Designing an antibody Fv against a tectonin domain-containing protein from Burkholderia ubonensis

Target sequence: MSTGTSWVELPGAANDIGVGSDGSVWVTDTNKVGGGFGIYRWNGTGWDNVSGGAVNISVSPNGLPWVVNSEGAIYRRA

Starting Fv: VH: QVQLVQSGAEVKKPGSSVKVSCKASGYTLKFDPIHWVRQAPGQGLEWIGWIDPVDGDTEYNEKFKGKATITADESTNTAYMELSSLRSEDTAVYYCARQGFGRELGYWGQGTLVTVSS VL: DIQMTQSPSTLSASVGDRVTITCRSSQSVKSPLGHNLLEWYQQKPGKAPKLLIYKATKLQSGVPARFSGSGSGTEFTLTISSLQPDDFATYYCFQSRSTPYTFGQGTKVEVK

Backbone model:
Amino acid sequence: MSTGTSWVELPGAANDIGVGSDGSVWVTDTNKVGGGFGIYRWNGTGWDNVSGGAVNISVSPNGLPWVVNSEGAIYRRA
Amino acid sequence: QVQLVQSGAEVKKPGSSVKVSCKASGYTLKFDPIHWVRQAPGQGLEWIGWIDPVDGDTEYNEKFKGKATITADESTNTAYMELSSLRSEDTAVYYCARQGFGRELGYWGQGTLVTVSS
Amino acid sequence: DIQMTQSPSTLSASVGDRVTITCRSSQSVKSPLGHNLLEWYQQKPGKAPKLLIYKATKLQSGVPARFSGSGSGTEFTLTISSLQPDDFATYYCFQSRSTPYTFGQGTKVEVK
Repeated sequence: MSTGTSWVELPGAANDIGVGSDGSVWVTDTNKVGGGFGIYRWNGTGWDNVSGGAVNISVSPNGLPWVVNSEGAIYRRA
Repeated sequence: QVQLVQSGAEVKKPGSSVKVSCKASGYTLKFDPIHWVRQAPGQGLEWIGWIDPVDGDTEYNEKFKGKATITADESTNTAYMELSSLRSEDTAVYYCARQGFGRELGYWGQGTLVTVSS
Repeated sequence: DIQMTQSPSTLSASVGDRVTITCRSSQSVKSPLGHNLLEWYQQKPGKAPKLLIYKATKLQSGVPARFSGSGSGTEFTLTISSLQPDDFATYYCFQSRSTPYTFGQGTKVEVK
């Protein structure tokens, strides 16, 4: 099992991150929206905003995220 | 269809208070913050503050702290702004606006004229 | 606080003209994830503001394609490629990068 050899910095800053088994990368940003922070997906060169707000994010093997919002509600992206 | 409908115009005496309502109807998402913006006669737009109806979190322009109090009732999809200790310079049109997930204010109420005169 | 300064304050134009309004912020409005948190609003007398452009360049649904936004960081431009009678109004830029959120002072586009 490889642990890699170096770090590559991506642009931006985020409060939380999740990675799917397909290599999908999702983050919550630092700017507030309803129910938490904005949700973004890495598109290869930048970050695409999607609807919703969250304080924590995790990504399932299918590449789509599950989130917890600021009141503790649980959502999955479908 | 998303709409924000505000309460009607008010004429108030100095020293009194007023509570303006902003009712969301249609497809208003329960998670969208509501902003309040004022426009004094003949003047530009000025941001007052906002509330997240999900958790009640608020932020205010320092200029309006102690003057404005923003609240929300999630069960009725209604936001409120109360202005206290009214003075003549509080005469303005007050708008509510809904923040989308991209932080844009895409839906605005029709405005509520508050006139403070003796 | 981020101050937003628009130029010009008033602009006289004719139907068919290309109109350009600029907005300058005292600090960058670019979020850490690379989005410019800058919007353009149109307001007609007695009416609520109407969103035209968000994230500096994105056209709001239902807004005519003659409207466009450009710029990044601290300098932004709203362009109307061919002014129509419906476009005589006051235009405001707005930043939501950091509180207090702030509008520009407005640009009135009026009949020449």

The site comprised a target loop running from D29 to G38, strand residues V27, Y40, W47 and N49, and neighbouring loops bearing A13, S51, S70 and E71. Numbering is sequential along each chain. All structures were computed, and every statement about binding is a prediction from a modelled interface, not a measurement. Each step altered the baseline, the best design up to that point.

Step 1. With heavy-chain F31L+F101L, the Fv was predicted to associate less readily than the baseline. F101, in CDR-H3, had rested against target N49, V50 and S51, while F31 only grazed the target. Losing an aromatic face at 101 was a plausible cost, but the variant gave no reliable pose and neither substitution was isolated.

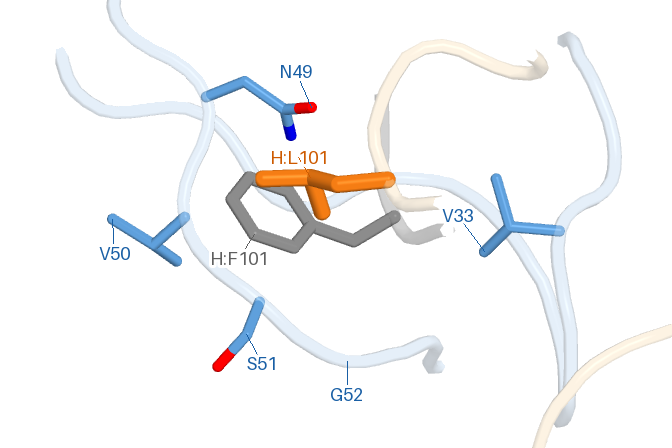
Heavy-chain F101L near target N49, V50 and S51, with the old side chain gray, the new one orange and target residues blue. Each close-up shows one of several predicted models, with close polar atoms joined by dashes; the text follows the consensus of the predictions, so the two can differ.

Step 2. Given heavy-chain W50Y and light-chain H35K+R97Y, predicted binding dropped. W50 had lain against target K32, H35 had touched target Y40 and hydrogen-bonded to the W47 backbone, and R97 had made a backbone hydrogen bond with target N31. No dependable model emerged to show which change mattered.

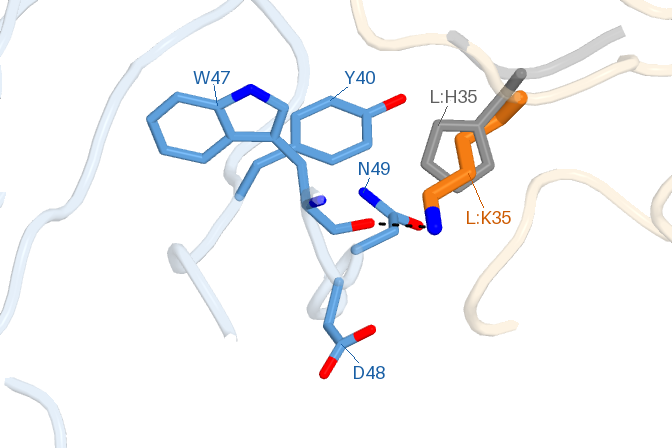
Light-chain H35K beside target Y40 and W47.

Step 3. Swapped into the baseline, light-chain K55S impaired modelled binding. This CDR-L2 lysine had hydrogen-bonded to target N49. Serine was probably too short to reach, although the variant's pose was too uncertain to confirm it.

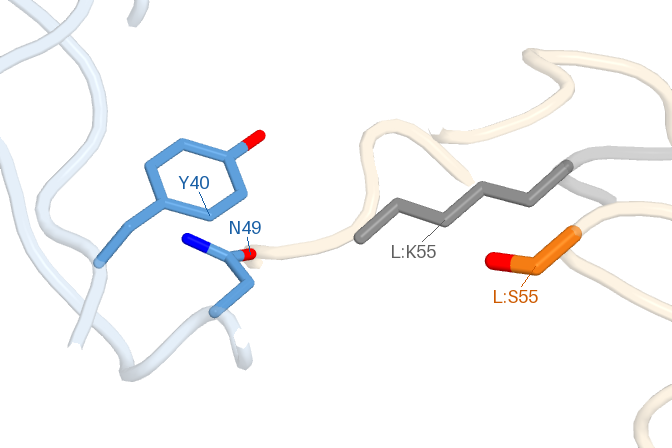
Light-chain K55S near target Y40 and N49.

Step 4. The heavy-chain F101Y+R103Y variant was predicted to bind more strongly and became the baseline. Y101 preserved the packing on target N49, V50 and S51. R103 had touched target N31 and hydrogen-bonded to the K32 backbone; Y103 instead covered N31, K32 and V33 and hydrogen-bonded to D29 and Y40. A ring tipped with a hydroxyl seemed to suit this partly polar surface, though the gain belonged to the pair.

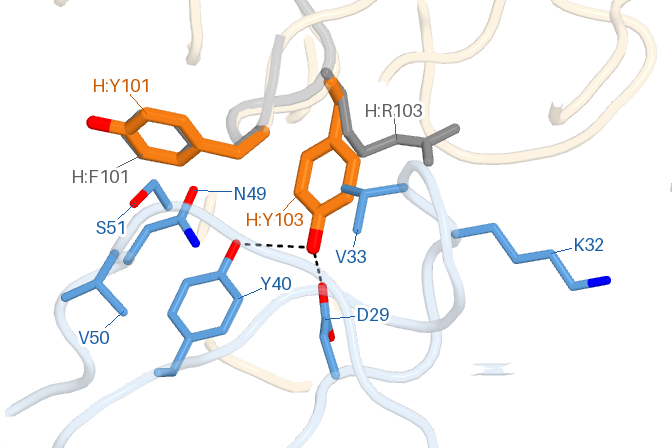
Heavy-chain F101Y+R103Y among target D29, K32, V33, Y40 and N49 to S51.

Step 5. With heavy-chain F31T+G102H and light-chain P32N, association was predicted to be more favourable, and all three were carried forward. G102 had scarcely reached target N49, whereas H102 packed against it and formed a hydrogen bond. Light-chain N32 kept proline's contact with target A13 and added hydrogen bonds to its backbone and to T30. T31 remained peripheral. The new polar contacts may have outweighed losses elsewhere, including both hydrogen bonds from light-chain K55.

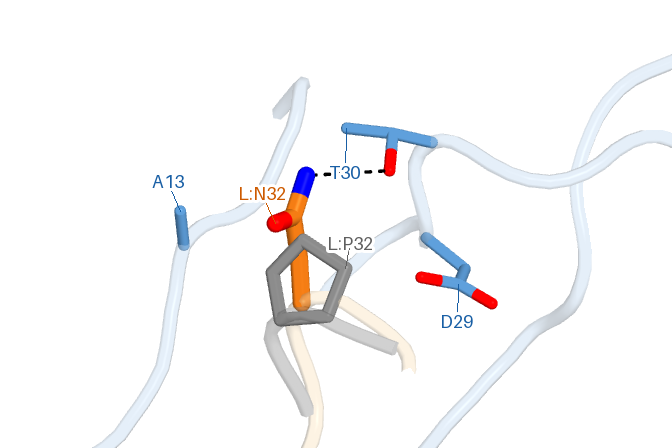
Light-chain P32N beside target A13, D29 and T30.

Step 6. Given heavy-chain T31S+D52S, computed binding fell sharply. D52, in CDR-H2, had packed on target G34 and hydrogen-bonded to the G35 backbone; S52 merely brushed K32. S31 picked up those glycine contacts, but heavy-chain P33 and V54 lost some of their packing, suggesting that the loop was no longer seated as well.

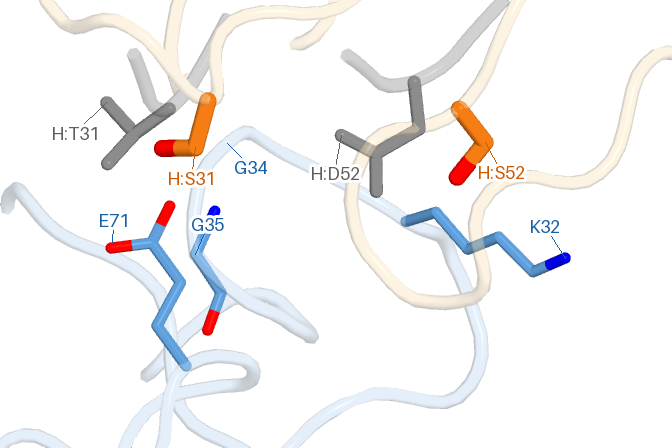
Heavy-chain T31S+D52S near target K32, G34 and G35, with the old binder laid onto the new pose.

Step 7. Introduced alone, light-chain H35R weakened predicted binding. Arginine still touched target Y40 but lost the hydrogen bond to the W47 backbone. The compact histidine ring apparently placed its nitrogen where the longer side chain could not.

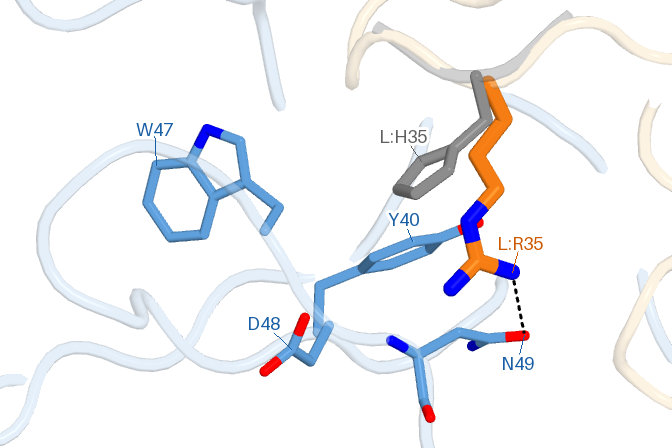
Light-chain H35R beside target Y40 and W47.

Step 8. The heavy-chain T31D+D52L variant was predicted to bind far less strongly and yielded no trustworthy pose. Leucine could not reproduce the side-chain hydrogen bonding of D52 at the target's G35 backbone. That was a likely cost, although the charge added at 31 may also have contributed.

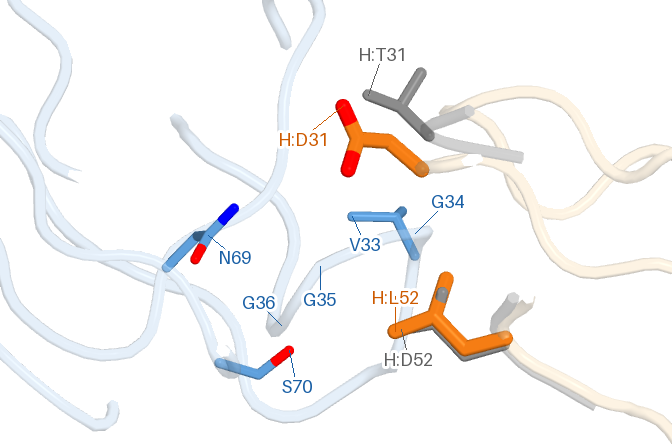
Heavy-chain T31D+D52L near target G34, G35 and S70, with the variant laid onto the earlier design's pose.

Step 9. With heavy-chain Y101H and light-chain L33Y, the Fv was expected to associate much less readily. H101 retained tyrosine's packing partners. L33, in CDR-L1, had nestled among target V27, D29, Y40 and W47; Y33 also reached G12 and A13, but light-chain H35 and L37 and heavy-chain Y103 each lost a contact. The larger ring may have displaced its neighbours.

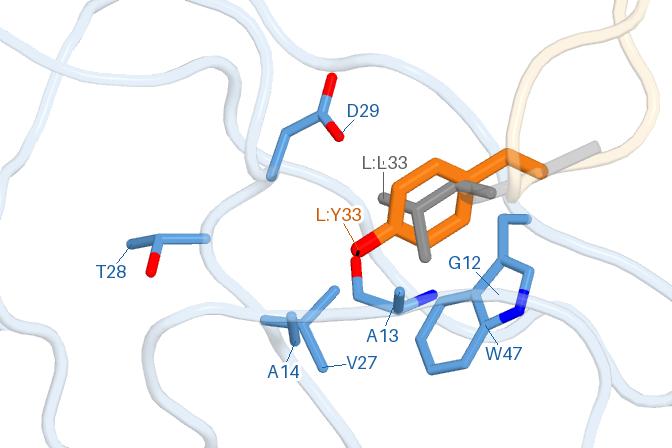
Light-chain L33Y among target G12, A13, V27, D29 and W47.

Step 10. Given heavy-chain D57E, predicted binding stayed about level, and the baseline kept aspartate. Both acids formed a salt bridge with target K32, whose flexible side chain presumably accommodated the extra methylene.

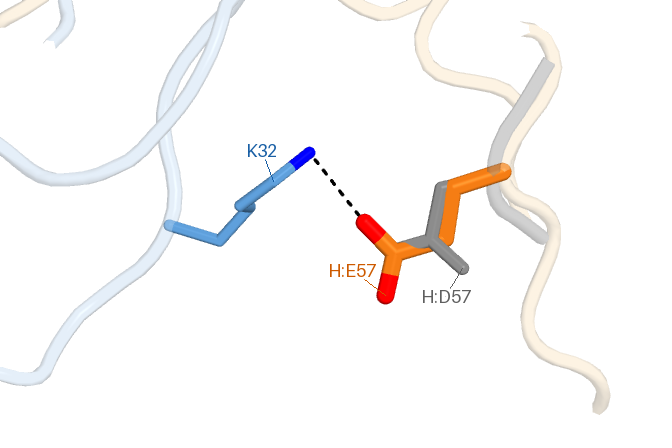
Heavy-chain D57E beside target K32.

Step 11. Swapped into the baseline, heavy-chain D52E impaired computed binding. Glutamate kept the hydrogen bond to the target's G35 backbone, gave up packing on G34, and engaged K32 and S70. Meanwhile heavy-chain D57 lost its salt bridge to K32 and D55 its hydrogen bond to S70. The longer acid seemed to take over its neighbours' partners rather than add new ones.

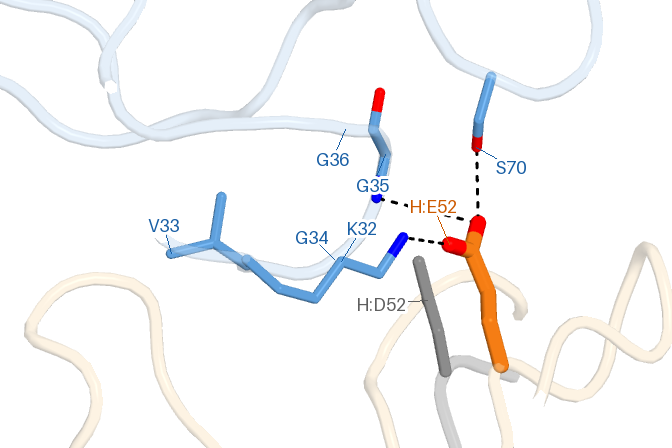
Heavy-chain D52E near target K32, G34, G35 and S70.

Step 12. The heavy-chain Y101E variant bound less strongly in the prediction. Of target N49, V50 and S51, glutamate touched only the last, and the adjacent heavy-chain H102 lost its hydrogen bond to N49. This uncharged stretch appeared to prefer a broad ring to a carboxylate.

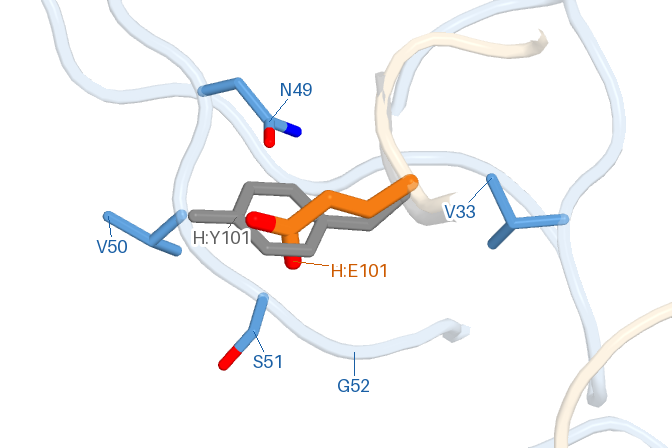
Heavy-chain Y101E against target N49, V50 and S51.

Step 13. With heavy-chain V54E and light-chain L33V, modelled association was far less favourable. V54 had packed on target G35 and E71; E54 gained a hydrogen bond to N69 but placed negative charge near E71. The shortened light-chain side chain kept target Y40 and W47 while losing V27 and D29. Repulsion, lost packing or both could have been responsible.

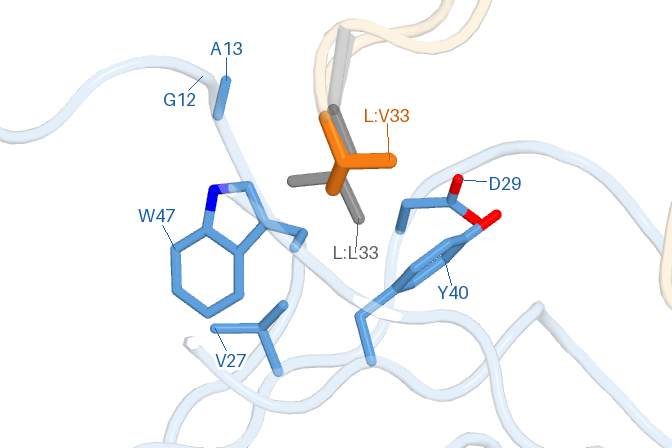
Light-chain L33V among target V27, D29, Y40 and W47.

Step 14. Given light-chain L33Y alone, predicted binding dropped steeply, so this substitution was sufficient for a loss like that in step 9. Tyrosine kept leucine's partners and added others, including hydrogen bonds to the target backbone at A13 and T28. However, light-chain N32 shifted its backbone bond from target A13 to G12, and light-chain L37 left target N31. Crowding was a reasonable inference, though the contacts alone did not explain so large a loss.

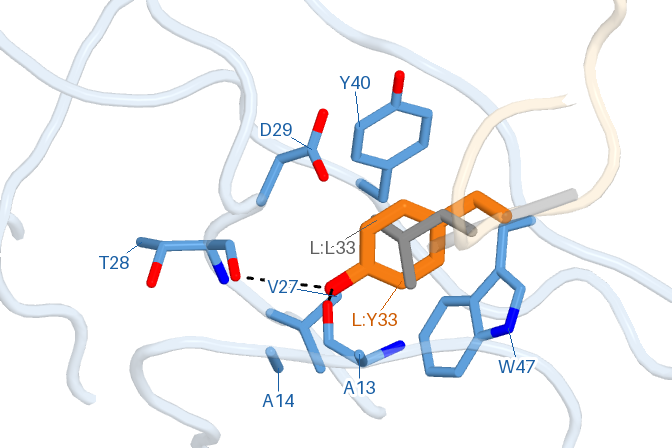
Light-chain L33Y among target A13, V27, T28, D29, Y40 and W47.

Step 15. Placed in the baseline, heavy-chain P33F+Y103R reduced expected binding. F33, in CDR-H1, added target K32 to proline's contacts with V33 and G34. Arginine at 103 regained its bond to the K32 backbone but surrendered tyrosine's hydrogen bonds to target D29 and Y40. That looked the likelier cost, though the bulk of F33 could not be excluded.

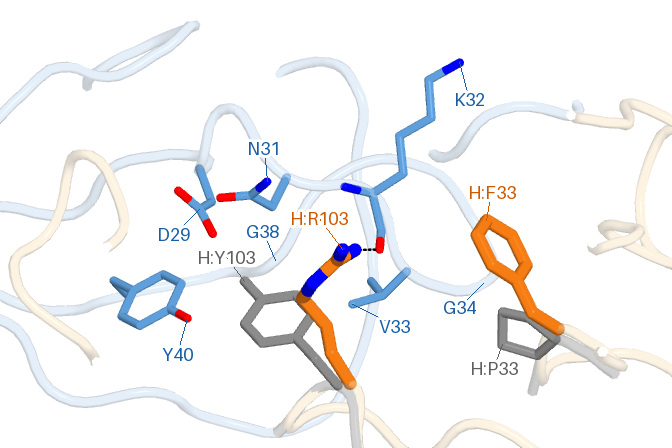
Heavy-chain P33F+Y103R near target D29, N31 to G34 and Y40.

Step 16. The heavy-chain Y103W variant was computed to bind less strongly. Tryptophan packed broadly and hydrogen-bonded to the target's K32 backbone, but it only touched D29 and Y40, where tyrosine had formed hydrogen bonds. Extra ring area apparently could not replace the hydroxyl.

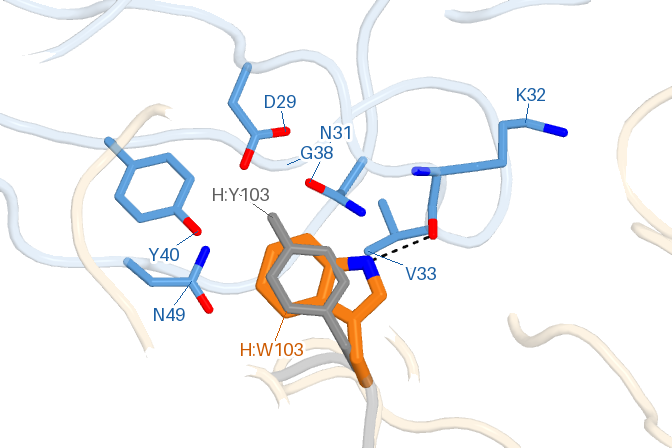
Heavy-chain Y103W among target D29, N31, K32, V33 and Y40.

Step 17. With heavy-chain P33I, the Fv was predicted to associate more readily, and this variant became the baseline. Packing moved from target V33 and G34 to K32 and V33, where isoleucine plausibly complemented the valine and the lysine's hydrocarbon stem. Light-chain K55 recovered its hydrogen bonds to target Y40 and N49, while heavy-chain D57 lost its salt bridge.

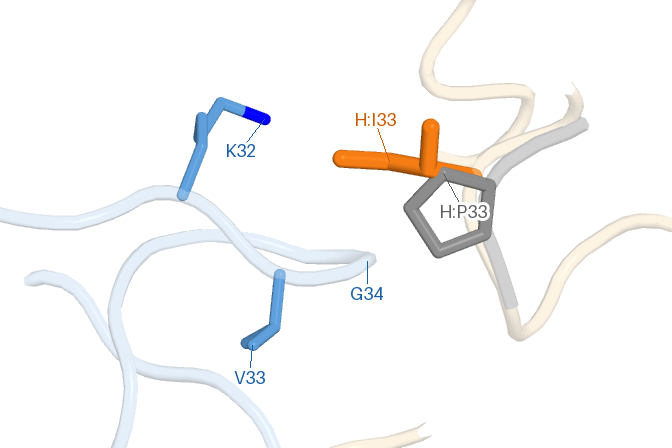
Heavy-chain P33I against target K32, V33 and G34.

Step 18. Given heavy-chain V54L+Y103R, predicted binding fell. L54 had the same target partners as valine, G35 and E71. R103 again lacked the hydrogen bonds to target D29 and Y40, a recurring loss that pointed to position 103, although leucine was not tested alone.

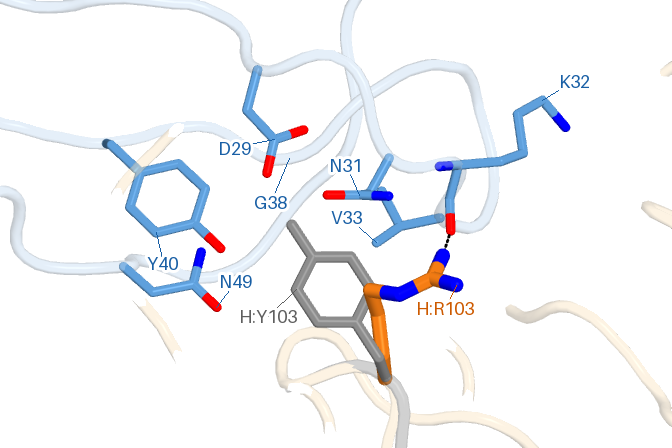
Heavy-chain Y103R among target D29, N31, K32 and Y40.

The best design came from step 17 and carried heavy-chain F31T+P33I+F101Y+G102H+R103Y and light-chain P32N. Its interface was confidently modelled, and its predicted binding was far better than that of the starting Fv.

Final Fv: VH: QVQLVQSGAEVKKPGSSVKVSCKASGYTLKTDIIHWVRQAPGQGLEWIGWIDPVDGDTEYNEKFKGKATITADESTNTAYMELSSLRSEDTAVYYCARQGYHYELGYWGQGTLVTVSS VL: DIQMTQSPSTLSASVGDRVTITCRSSQSVKSNLGHNLLEWYQQKPGKAPKLLIYKATKLQSGVPARFSGSGSGTEFTLTISSLQPDDFATYYCFQSRSTPYTFGQGTKVEVK

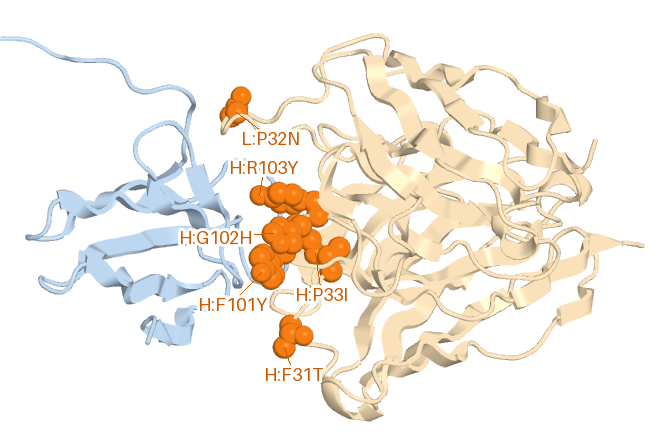
The final complex, with the target pale blue, the binder pale orange and side chains that differ from the start shown as orange spheres.

Along the target's K32 to G35 stretch, the predictions favoured isoleucine at heavy-chain 33 and a short acid at heavy-chain 52, which in the final model met both K32 and the G35 backbone. Heavy-chain 57 accepted either acid. In CDR-H3 they favoured tyrosine at 103, bonding to target D29 and Y40, and rings at 101 and 102 against target N49 to S51. On the light chain they favoured leucine at 33 among target V27, Y40 and W47, histidine at 35 for the W47 backbone, and lysine at 55 reaching N49. Asparagine at light-chain 32 formed part of a favourable combination.

The predictions argued against tyrosine at light-chain 33, arginine at light-chain 35, serine at light-chain 55, glutamate at heavy-chain 52 or 101, and loss of the hydroxyl at heavy-chain 103. Evidence against a smaller residue at light-chain 33 or an acid facing target E71 came only from a combined change. Overall, the models preferred side chains that fitted their place and preserved their neighbours' contacts over those that simply reached more of the target.